The target is a cupin domain-containing protein from Actinomycetes.

Target sequence: MRTLALRGGARVAVVPAEWCDAFGVVIRGRVQLELRDSEPGPILGRGAGFWLRGTGVRALRNPGRRTAKVRVVTPGPARSPASRGTL

Starting nanobody, numbered sequentially rather than by an antibody scheme: EVQLLESGGGEVQPGGSLRLSCAASGFTDPIVLMSWYRQAPGKQREWVSTINSRGTTYYAESVKGRFTISRDNAKNTLYLQMSSLRAEDTAVYYCATLAMTRRGGDPGFTFYWGQGTLVTVKP

Predicted structure:
Amino acid sequence: MRTLALRGGARVAVVPAEWCDAFGVVIRGRVQLELRDSEPGPILGRGAGFWLRGTGVRALRNPGRRTAKVRVVTPGPARSPASRGTL
Amino acid sequence: EVQLLESGGGEVQPGGSLRLSCAASGFTDPIVLMSWYRQAPGKQREWVSTINSRGTTYYAESVKGRFTISRDNAKNTLYLQMSSLRAEDTAVYYCATLAMTRRGGDPGFTFYWGQGTLVTVKP
């Protein structure tokens, strides 16, 4: 489980291979999803989850001044339906 | 105790429709995502659809335009409306949730799975 930090005003390009089957969850600050052609998408605050694979999102942007943080969450193995996954 | 209970599975002919439900109970932490997964015989479990706490929806390409995920917050129930069903949609469908714990310094995350409901699309 890893955390992305975005300084105020930062933009991080979405690389599809790095996200695969992962969710993002905003754990600090706010993150704006950026669509193709730099079209602004929704702004997500703490506790908001998102999915990127196949969505057309091209980048994550921090529209604020304070560092934003996103937790990258991968579900547990596909063969563990009866157990809780701790991330 | 956290529980996820799927229902609504059954047999259907190609082109038919089914609505799956997932009743969530026992959660004390905020749920940030609710998802459907499926596992066909002899295959790995695959992601189908996700809805977040703001109501934004995401779909696997194989189900776009045919399946609709939704959530009833008052009943804490997740739904999957499946239409135009095909033989390749035959699988056990699992409800899953991601909860965010508030305890400690940095937030933690717990991923919960249901036991599944079988959908069979007759050849």
């Amino acid at each position: 489980m890893r955390t992305l930090a975005l300084r105020g005003g930062a933009r991080v390009a979405v690389v599809p291979a790095e996200w695969c089957d992962a969710f993002g969850v905003v754990i600090r600050g706010r993150v704006q999803l950026e669509l193709r052609d730099s079209e602004p998408g929704p702004i997500l605050g703490r506790g908001a989850g998102f999915w990127l694979r196949g969505t057309g999102v091209r980048a994550l942007r921090n529209p604020g001044r304070r560092t934003a943080k996103v937790r990258v969450v991968t579900p547990g193995p596909a063969r563990s339906p009866a157990s809780r996954g701790t991330l | 105790e956290v529980q996820l209970l799927e229902s609504g599975g059954g047999e259907v002919q190609p082109g038919g429709s089914l609505r799956l439900s997932c009743a969530a109970s026992g959660f004390t932490d905020p749920i940030v995502l609710m998802s459907w997964y499926r596992q066909a015989p002899g295959k790995q479990r695959e992601w189908v659809s996700t809805i977040n706490s703001r109501g934004t929806t995401y779909y696997a390409e194989s189900v776009k335009g045919r399946f609709t995920i939704s959530r009833d917050n008052a009943k804490n129930t997740l739904y999957l409306q499946m239409s135009s069903l095909r033989a390749e949609d035959t699988a056990v469908y699992y409800c899953a949730t991601l909860a965010m714990t508030r305890r400690g310094g940095d937030p933690g995350f717990t991923f919960y799975w249901g036991q599944g409901t079988l959908v069979t699309v007759k050849p």

All structures and changes in binding described here are computed predictions, untested by measurement.

What happens with glutamine in place of the binder's Arg54, a CDR2 residue that only grazes target Ile43 and Ala48? Predicted binding is stronger, and this variant becomes the current lead. Gln54 hydrogen-bonds to the backbone of target Ile43 and Gly45 and rests against Leu44 and Ala48, while binder Ser53 gains a hydrogen bond to the backbone of target Gly47. A shorter, neutral side chain that can both donate and accept hydrogen bonds probably suits this exposed backbone.

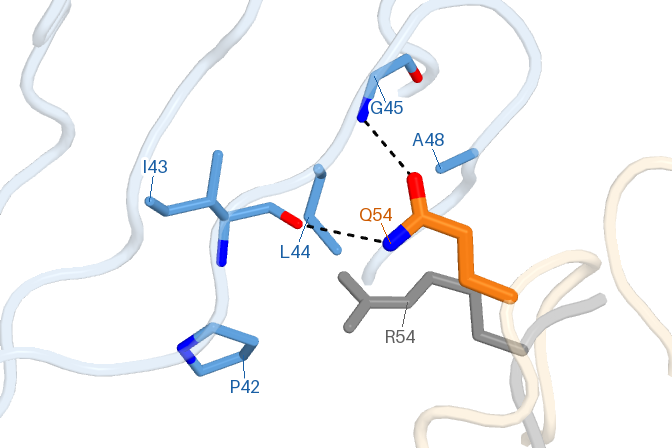
Glutamine (orange) in place of Arg54 (gray), with target Pro42, Ile43, Leu44, Gly45 and Ala48 in blue. Throughout, dashed lines are the polar contacts of just the one model drawn; the text goes by what most predictions agree on, which may be fewer bonds.

How does the binder fare with tryptophan in place of Leu98, which sits in CDR3 against target Val73? The replacement is expected to hurt badly. No reliable bound arrangement emerges, so there are no new contacts to inspect. The double ring may simply be too large for the space leucine occupies.

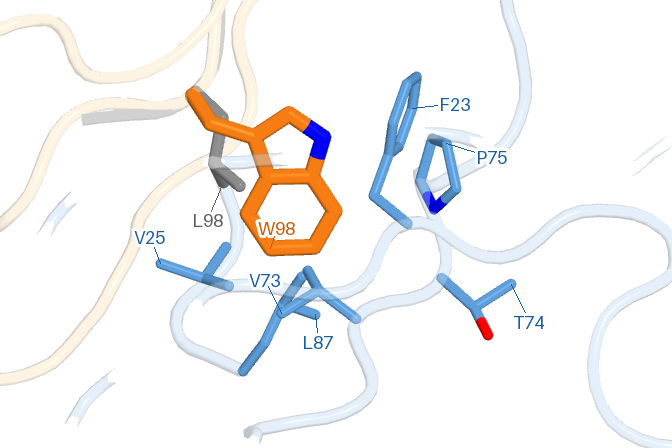
Tryptophan in place of Leu98, overlaid on the earlier design's pose near target Phe23, Val25, Val73 and Pro75.

Over in CDR1, what does tryptophan do in place of Val32, which touches target Val25 and Gly47? Predicted binding is much weaker. The binder again cannot be placed with confidence, and crowding is a plausible but uncertain cause.

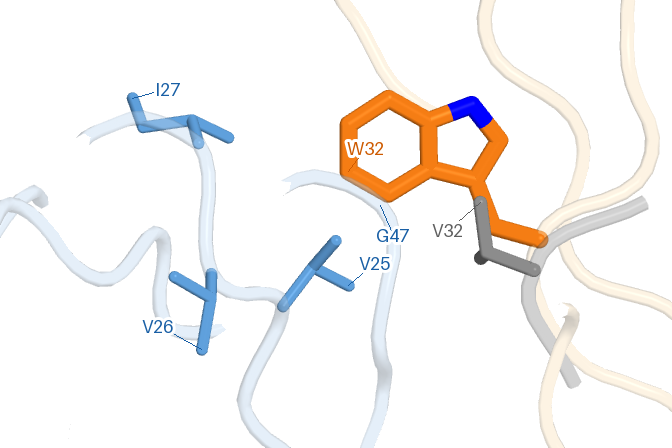
Tryptophan in place of Val32, with target Val25, Val26, Ile27 and Gly47.

What about leucine in place of Val32, at that same contact with target Val25 and Gly47? The predicted effect is negative. Leu32 keeps only the Val25 contact, and binder Arg45, Ser53 and Gln54 each lose a hydrogen bond to the target's backbone. Even one extra carbon, with different branching, seems enough to disturb how the neighboring loop sits.

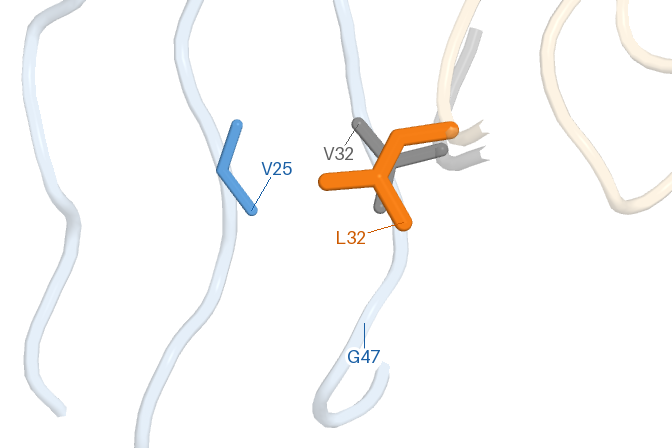
Leucine in place of Val32, beside target Val25 and Gly47.

Pro107 in CDR3 lies against target Ile27, and its backbone hydrogen-bonds to target Arg71. What follows from glycine in place of Pro107? Predicted binding weakens. Gly107 only brushes Arg71, and binder Val32, Thr110 and Phe111 lose contacts too. Removing the ring takes away a nonpolar surface and probably loosens the loop.

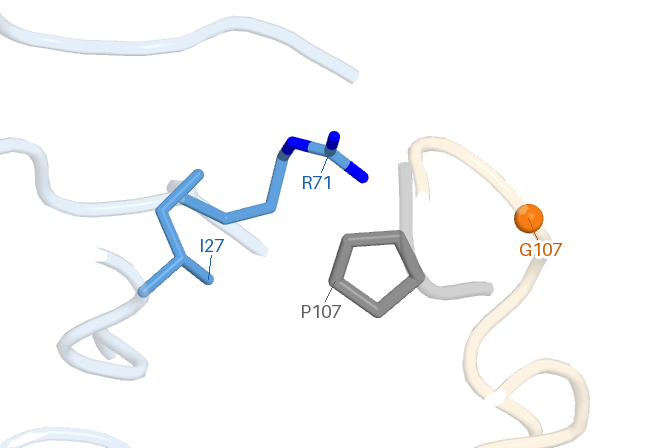
Glycine in place of Pro107, with target Ile27 and Arg71.

What is the effect of phenylalanine in place of Tyr58, a CDR2 residue that leans on target Phe50 and Trp51? Predicted binding is much stronger, and Phe58 joins Gln54 in the current lead. The ring keeps its contact with Phe50 and trades Trp51 for the target's Leu33. Without its hydroxyl, it probably settles more easily among these hydrophobic side chains. The gain comes even though binder Arg45 loses a hydrogen bond and binder Phe109 loses contact with target Ile27.

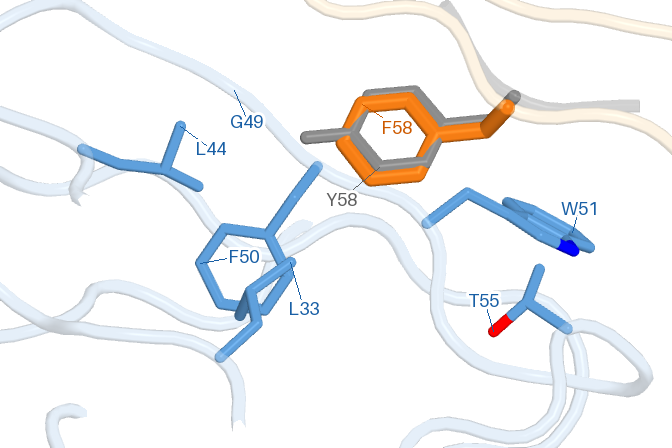
Phenylalanine in place of Tyr58, with target Leu33, Phe50, Trp51 and Thr55.

Binder Val32 touches target Val25 and Gly47, while Arg103 in CDR3 has no steady partner. How does a variant do with histidine in place of Val32 and glutamate in place of Arg103? Together they are expected to hurt considerably. His32 still meets Val25 and hydrogen-bonds to the Gly47 backbone, and Glu103 just reaches target Thr86. Other contacts rearrange, with binder Thr50 leaving target Phe23 and binder Pro107 leaving target Ile27. Extra bulk at position 32 would fit the earlier results, but the two effects cannot be separated.

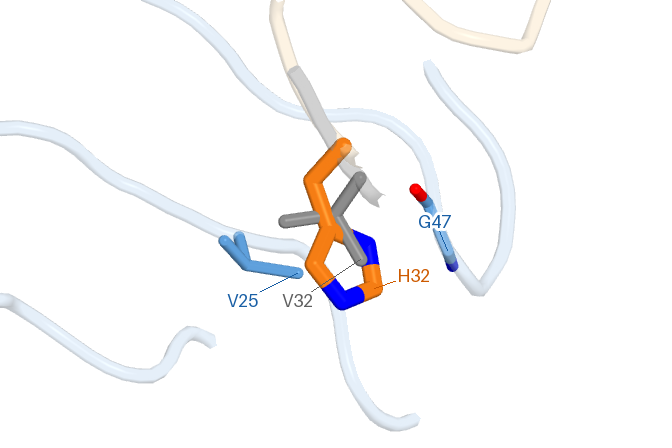
Histidine in place of Val32, beside target Val25 and Gly47.

Leu33 in the binder's CDR1 rests on target Phe23 and Gly49. What comes of phenylalanine in place of Leu33? The result is weaker predicted binding. The ring keeps both partners, but binder Thr50 loses target Phe23, and binder Leu98 and Phe109 lose target Val73. Although a few contacts form elsewhere, the larger side chain appears to fit at its neighbors' expense.

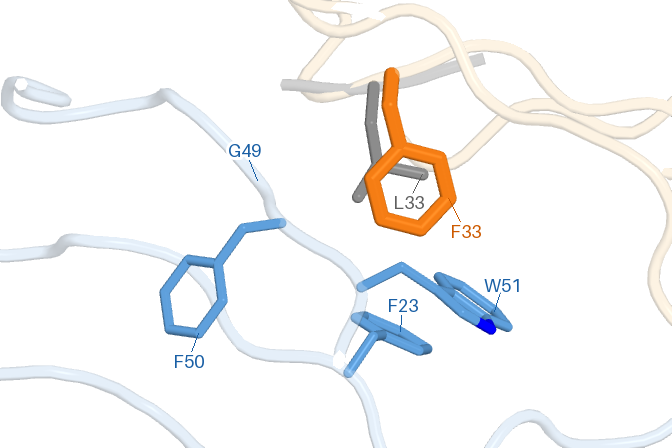
Phenylalanine in place of binder Leu33, with target Phe23, Gly49, Phe50 and Trp51.

Within CDR3, Leu98 contacts target Val73 and Tyr112 has no lasting contact in the current lead. What happens with glutamine in place of Leu98 and glutamate in place of Tyr112? The predicted effect is strongly negative, and the modelled complex is too uncertain to read. A polar amide may be a poor partner for Val73, though the new charge at position 112 could also contribute.

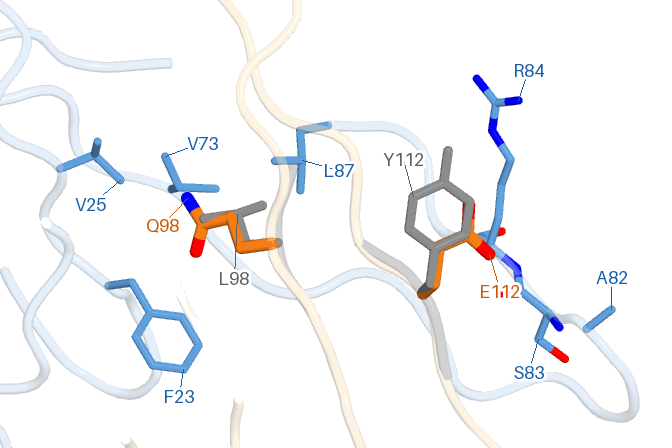
Glutamine in place of Leu98 and glutamate in place of Tyr112, overlaid on the earlier design's pose near target Phe23, Val25, Val73 and Arg84.

How does tyrosine do in place of binder Leu33, the neighbor of target Phe23 and Gly49? Predicted binding is far weaker. Tyr33 retains only Phe23, while binder Thr50, Leu98 and Phe111 lose target Phe23, Val73 and Pro75, respectively. As with phenylalanine, the ring is probably too bulky, and its hydroxyl may add the cost of burying a polar group.

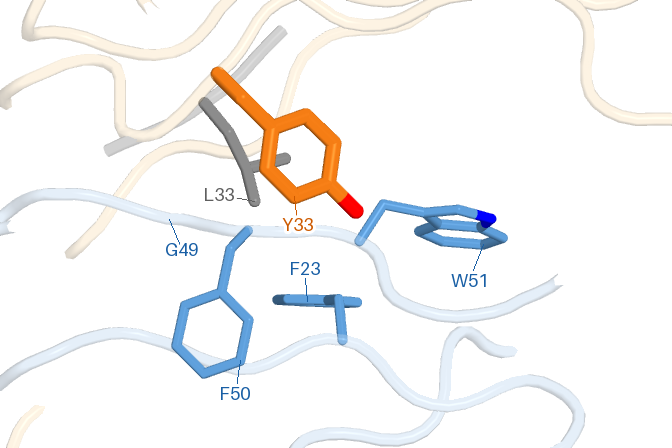
Tyrosine in place of binder Leu33, with target Phe23, Gly49, Phe50 and Trp51.

What if the binder has glutamine in place of Pro107, which meets target Ile27 and hydrogen-bonds to target Arg71? This is expected to hurt. The backbone hydrogen bond survives, but the Ile27 contact goes, as does the one between binder Thr50 and target Phe23. Taken with the glycine variant, this suggests that proline's ring matters, whether for packing or for stiffness.

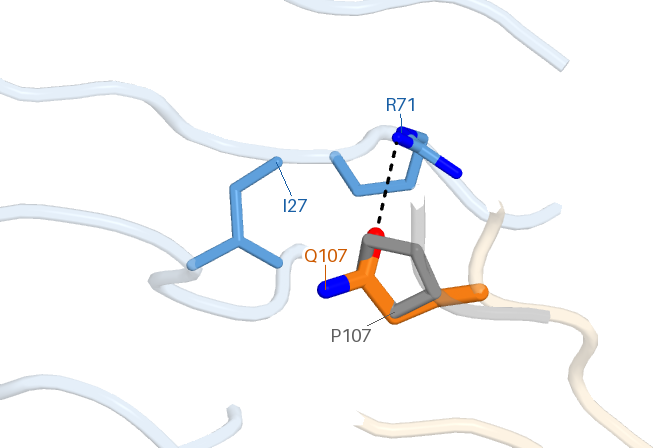
Glutamine in place of Pro107, with target Ile27 and Arg71.

Back in CDR1, what is the effect of tyrosine in place of Val32, which lies against target Val25 and Gly47? Predicted binding is much weaker. Tyr32 still touches both residues, but binder Thr50 loses target Phe23, and binder Pro107 loses both its contact with target Ile27 and its hydrogen bond to target Arg71. The large ring may push other parts of the binder out of position, which would fit the poor predictions for the other variants with a side chain bigger than valine here.

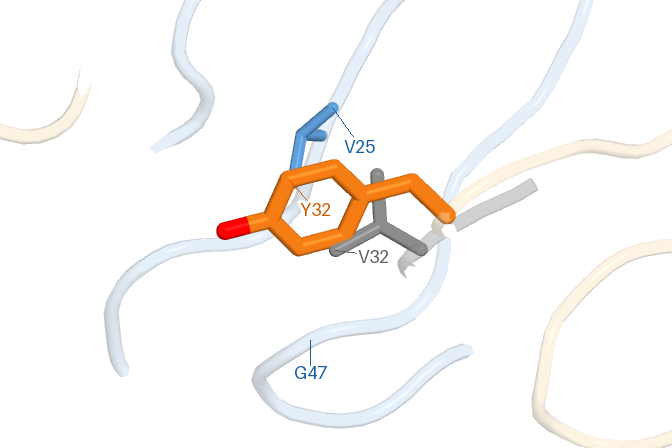
Tyrosine in place of Val32, beside target Val25 and Gly47.

In CDR2, Thr50 sits against target Phe23, and Tyr59 skims target Gly54 and Thr55. What results from glutamine in place of Thr50 and phenylalanine in place of Tyr59? The pair has a negative predicted effect. Gln50 now touches target Trp51 and hydrogen-bonds to its backbone, while Phe59 has no steady partner. The whole binder shifts, and its Asn52, Phe58 and Leu98 lose their packing against target Gly49, Phe50 and Val73, respectively. The new contacts apparently do not repay that loss, though neither replacement can be blamed alone.

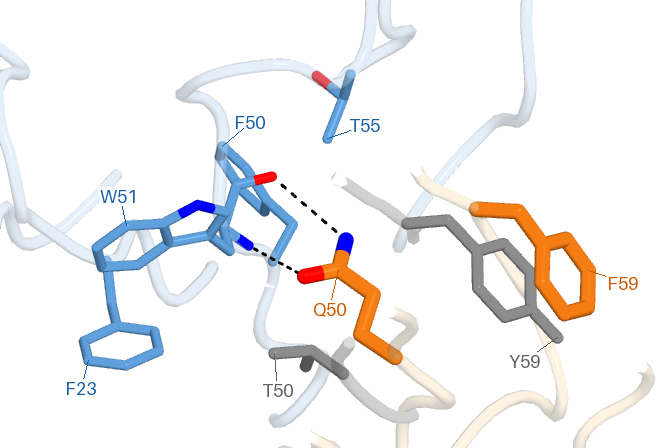
Glutamine in place of Thr50 and phenylalanine in place of Tyr59, with target Phe23, Phe50, Trp51 and Thr55.

Neither Ala99 nor Arg102 in CDR3 makes lasting contact with the target. What happens with threonine in place of Ala99 and aspartate in place of Arg102? Predicted binding is stronger, and both replacements pass into the current lead. Asp102 forms a salt bridge with target Arg46, while Thr99 has no steady partner. Turning a positive charge into a negative one near an arginine is a plausible benefit, but an indirect contribution from Thr99 cannot be excluded.

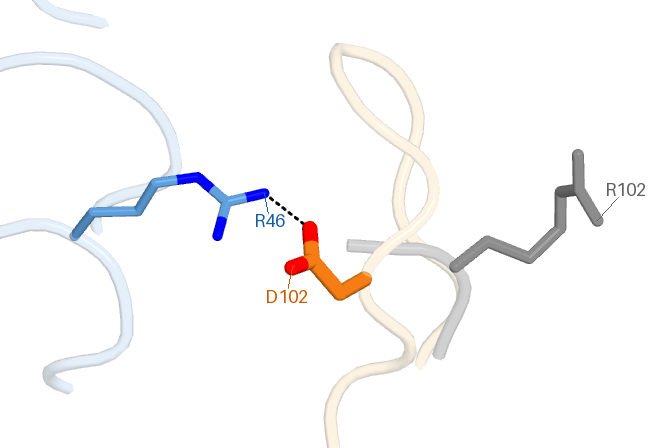
Aspartate in place of Arg102, with target Arg46.

Asn52 in CDR2 touches target Gly49 and hydrogen-bonds to its backbone, and binder Phe58 lies against target Leu33 and Phe50. How does a variant fare with serine in place of Asn52 and tyrosine in place of Phe58? Its predicted binding is weaker. Ser52 hardly reaches Gly49, and Tyr58 contacts target Phe50, Trp51 and Thr55 but not Leu33. Binder Val32 and Ser53 also lose hydrogen bonds to the target's backbone. Serine may be too short, and tyrosine undoes an earlier gain, so both could contribute.

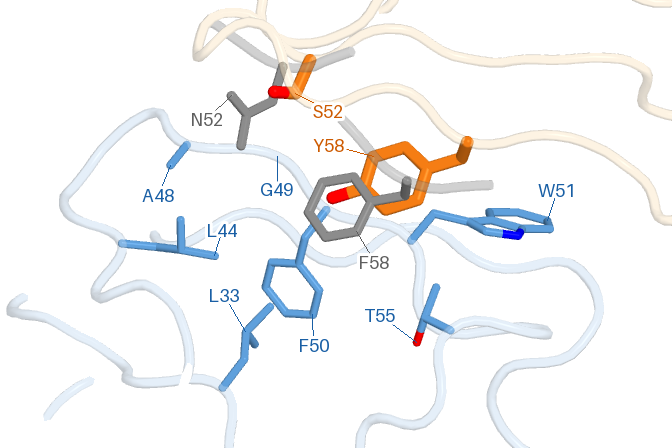
Serine in place of Asn52 and tyrosine in place of Phe58, with target Leu33, Gly49, Phe50, Trp51 and Thr55.

What does serine do in place of Thr101, a CDR3 residue with no steady partner on the target? Predicted binding is essentially unchanged, and the current lead keeps threonine. Ser101 makes no lasting contact either, so the missing methyl group probably has little role at the interface.

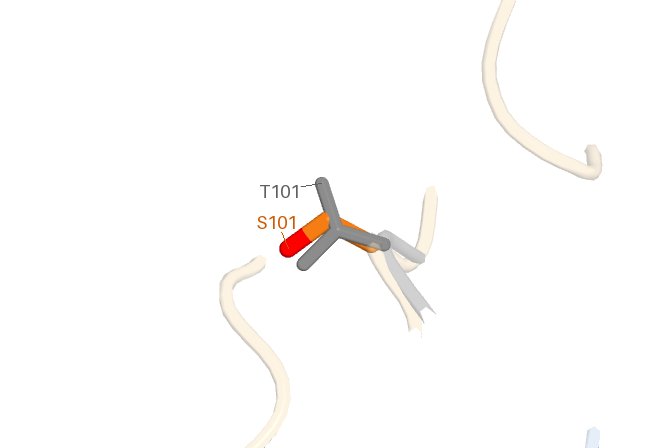
Serine in place of Thr101, with no target residue close enough to be drawn.

Binder Asn52 hydrogen-bonds to target Gly49, and binder Leu98 rests on target Val73. What comes of glutamine in place of Asn52 and methionine in place of Leu98? The predicted effect is strongly negative. Gln52 loses the hydrogen bond and only brushes target Leu44, Ala48 and Gly49, while Met98 touches both Phe23 and Val73. Binder Val32 loses its contact with target Val25 and its hydrogen bond to Gly49. Asparagine may have just the reach this site needs, although methionine could share responsibility.

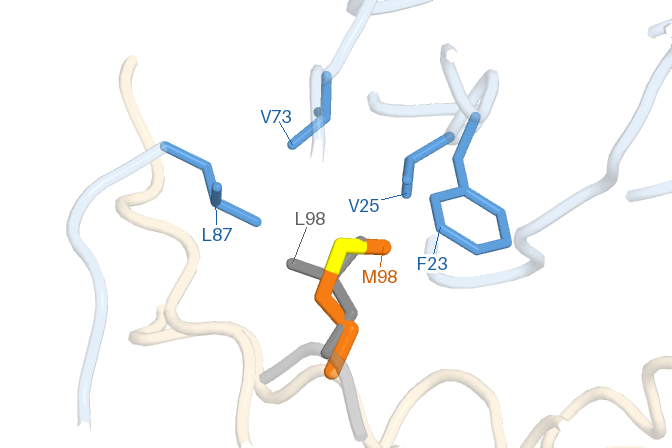
Methionine in place of Leu98, with target Phe23, Val25, Val73 and Leu87.

The best design overall carries glutamine in place of Arg54, phenylalanine in place of Tyr58, threonine in place of Ala99 and aspartate in place of Arg102. Its predicted binding is much stronger than that of the starting nanobody, and its interface is modelled with confidence.

Final sequence: EVQLLESGGGEVQPGGSLRLSCAASGFTDPIVLMSWYRQAPGKQREWVSTINSQGTTFYAESVKGRFTISRDNAKNTLYLQMSSLRAEDTAVYYCATLTMTDRGGDPGFTFYWGQGTLVTVKP

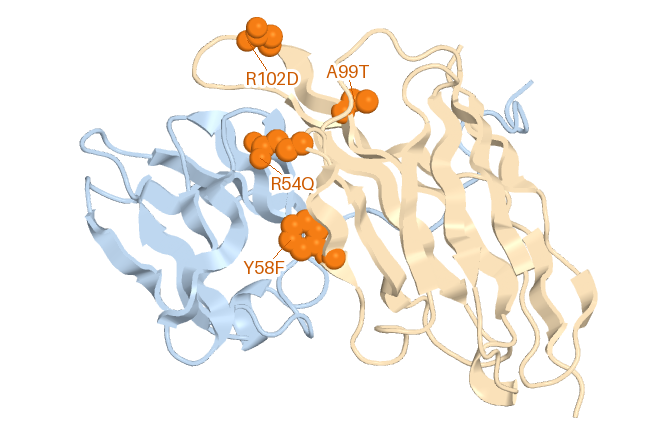
The whole final complex, with the target in pale blue, the binder in pale orange and the side chains that differ from the start as orange spheres.

The predictions favor a binder that covers the target's hydrophobic strands, around Phe23, Val25, Ile27 and Val73, with closely fitting side chains. Binder Val32, Leu33, Thr50, Leu98 and Pro107 supply that fit, alongside Phe109 and Phe111, which no variant tests. Position 58 does better with phenylalanine than with tyrosine, facing target Leu33 and Phe50.

Along the target's backbone from Ile43 to Gly49, the predictions favor neutral hydrogen-bonding side chains of suitable length, as in binder Asn52, Ser53 and Gln54. Acidic binder residues complement the target's arginines, Asp106 pairing with Arg71 and Asp102 with Arg46, though the predicted benefit of Asp102 is seen only together with Thr99.

The changes to avoid in the binder are larger side chains at position 32, aromatic rings at 33, tryptophan at 98 and the loss of proline at 107. Replacements at 50 and 52, and the others at 98, also look unfavorable, but are tried only in pairs. Against this target, a new contact is expected to help mainly when it leaves the surrounding fit largely intact.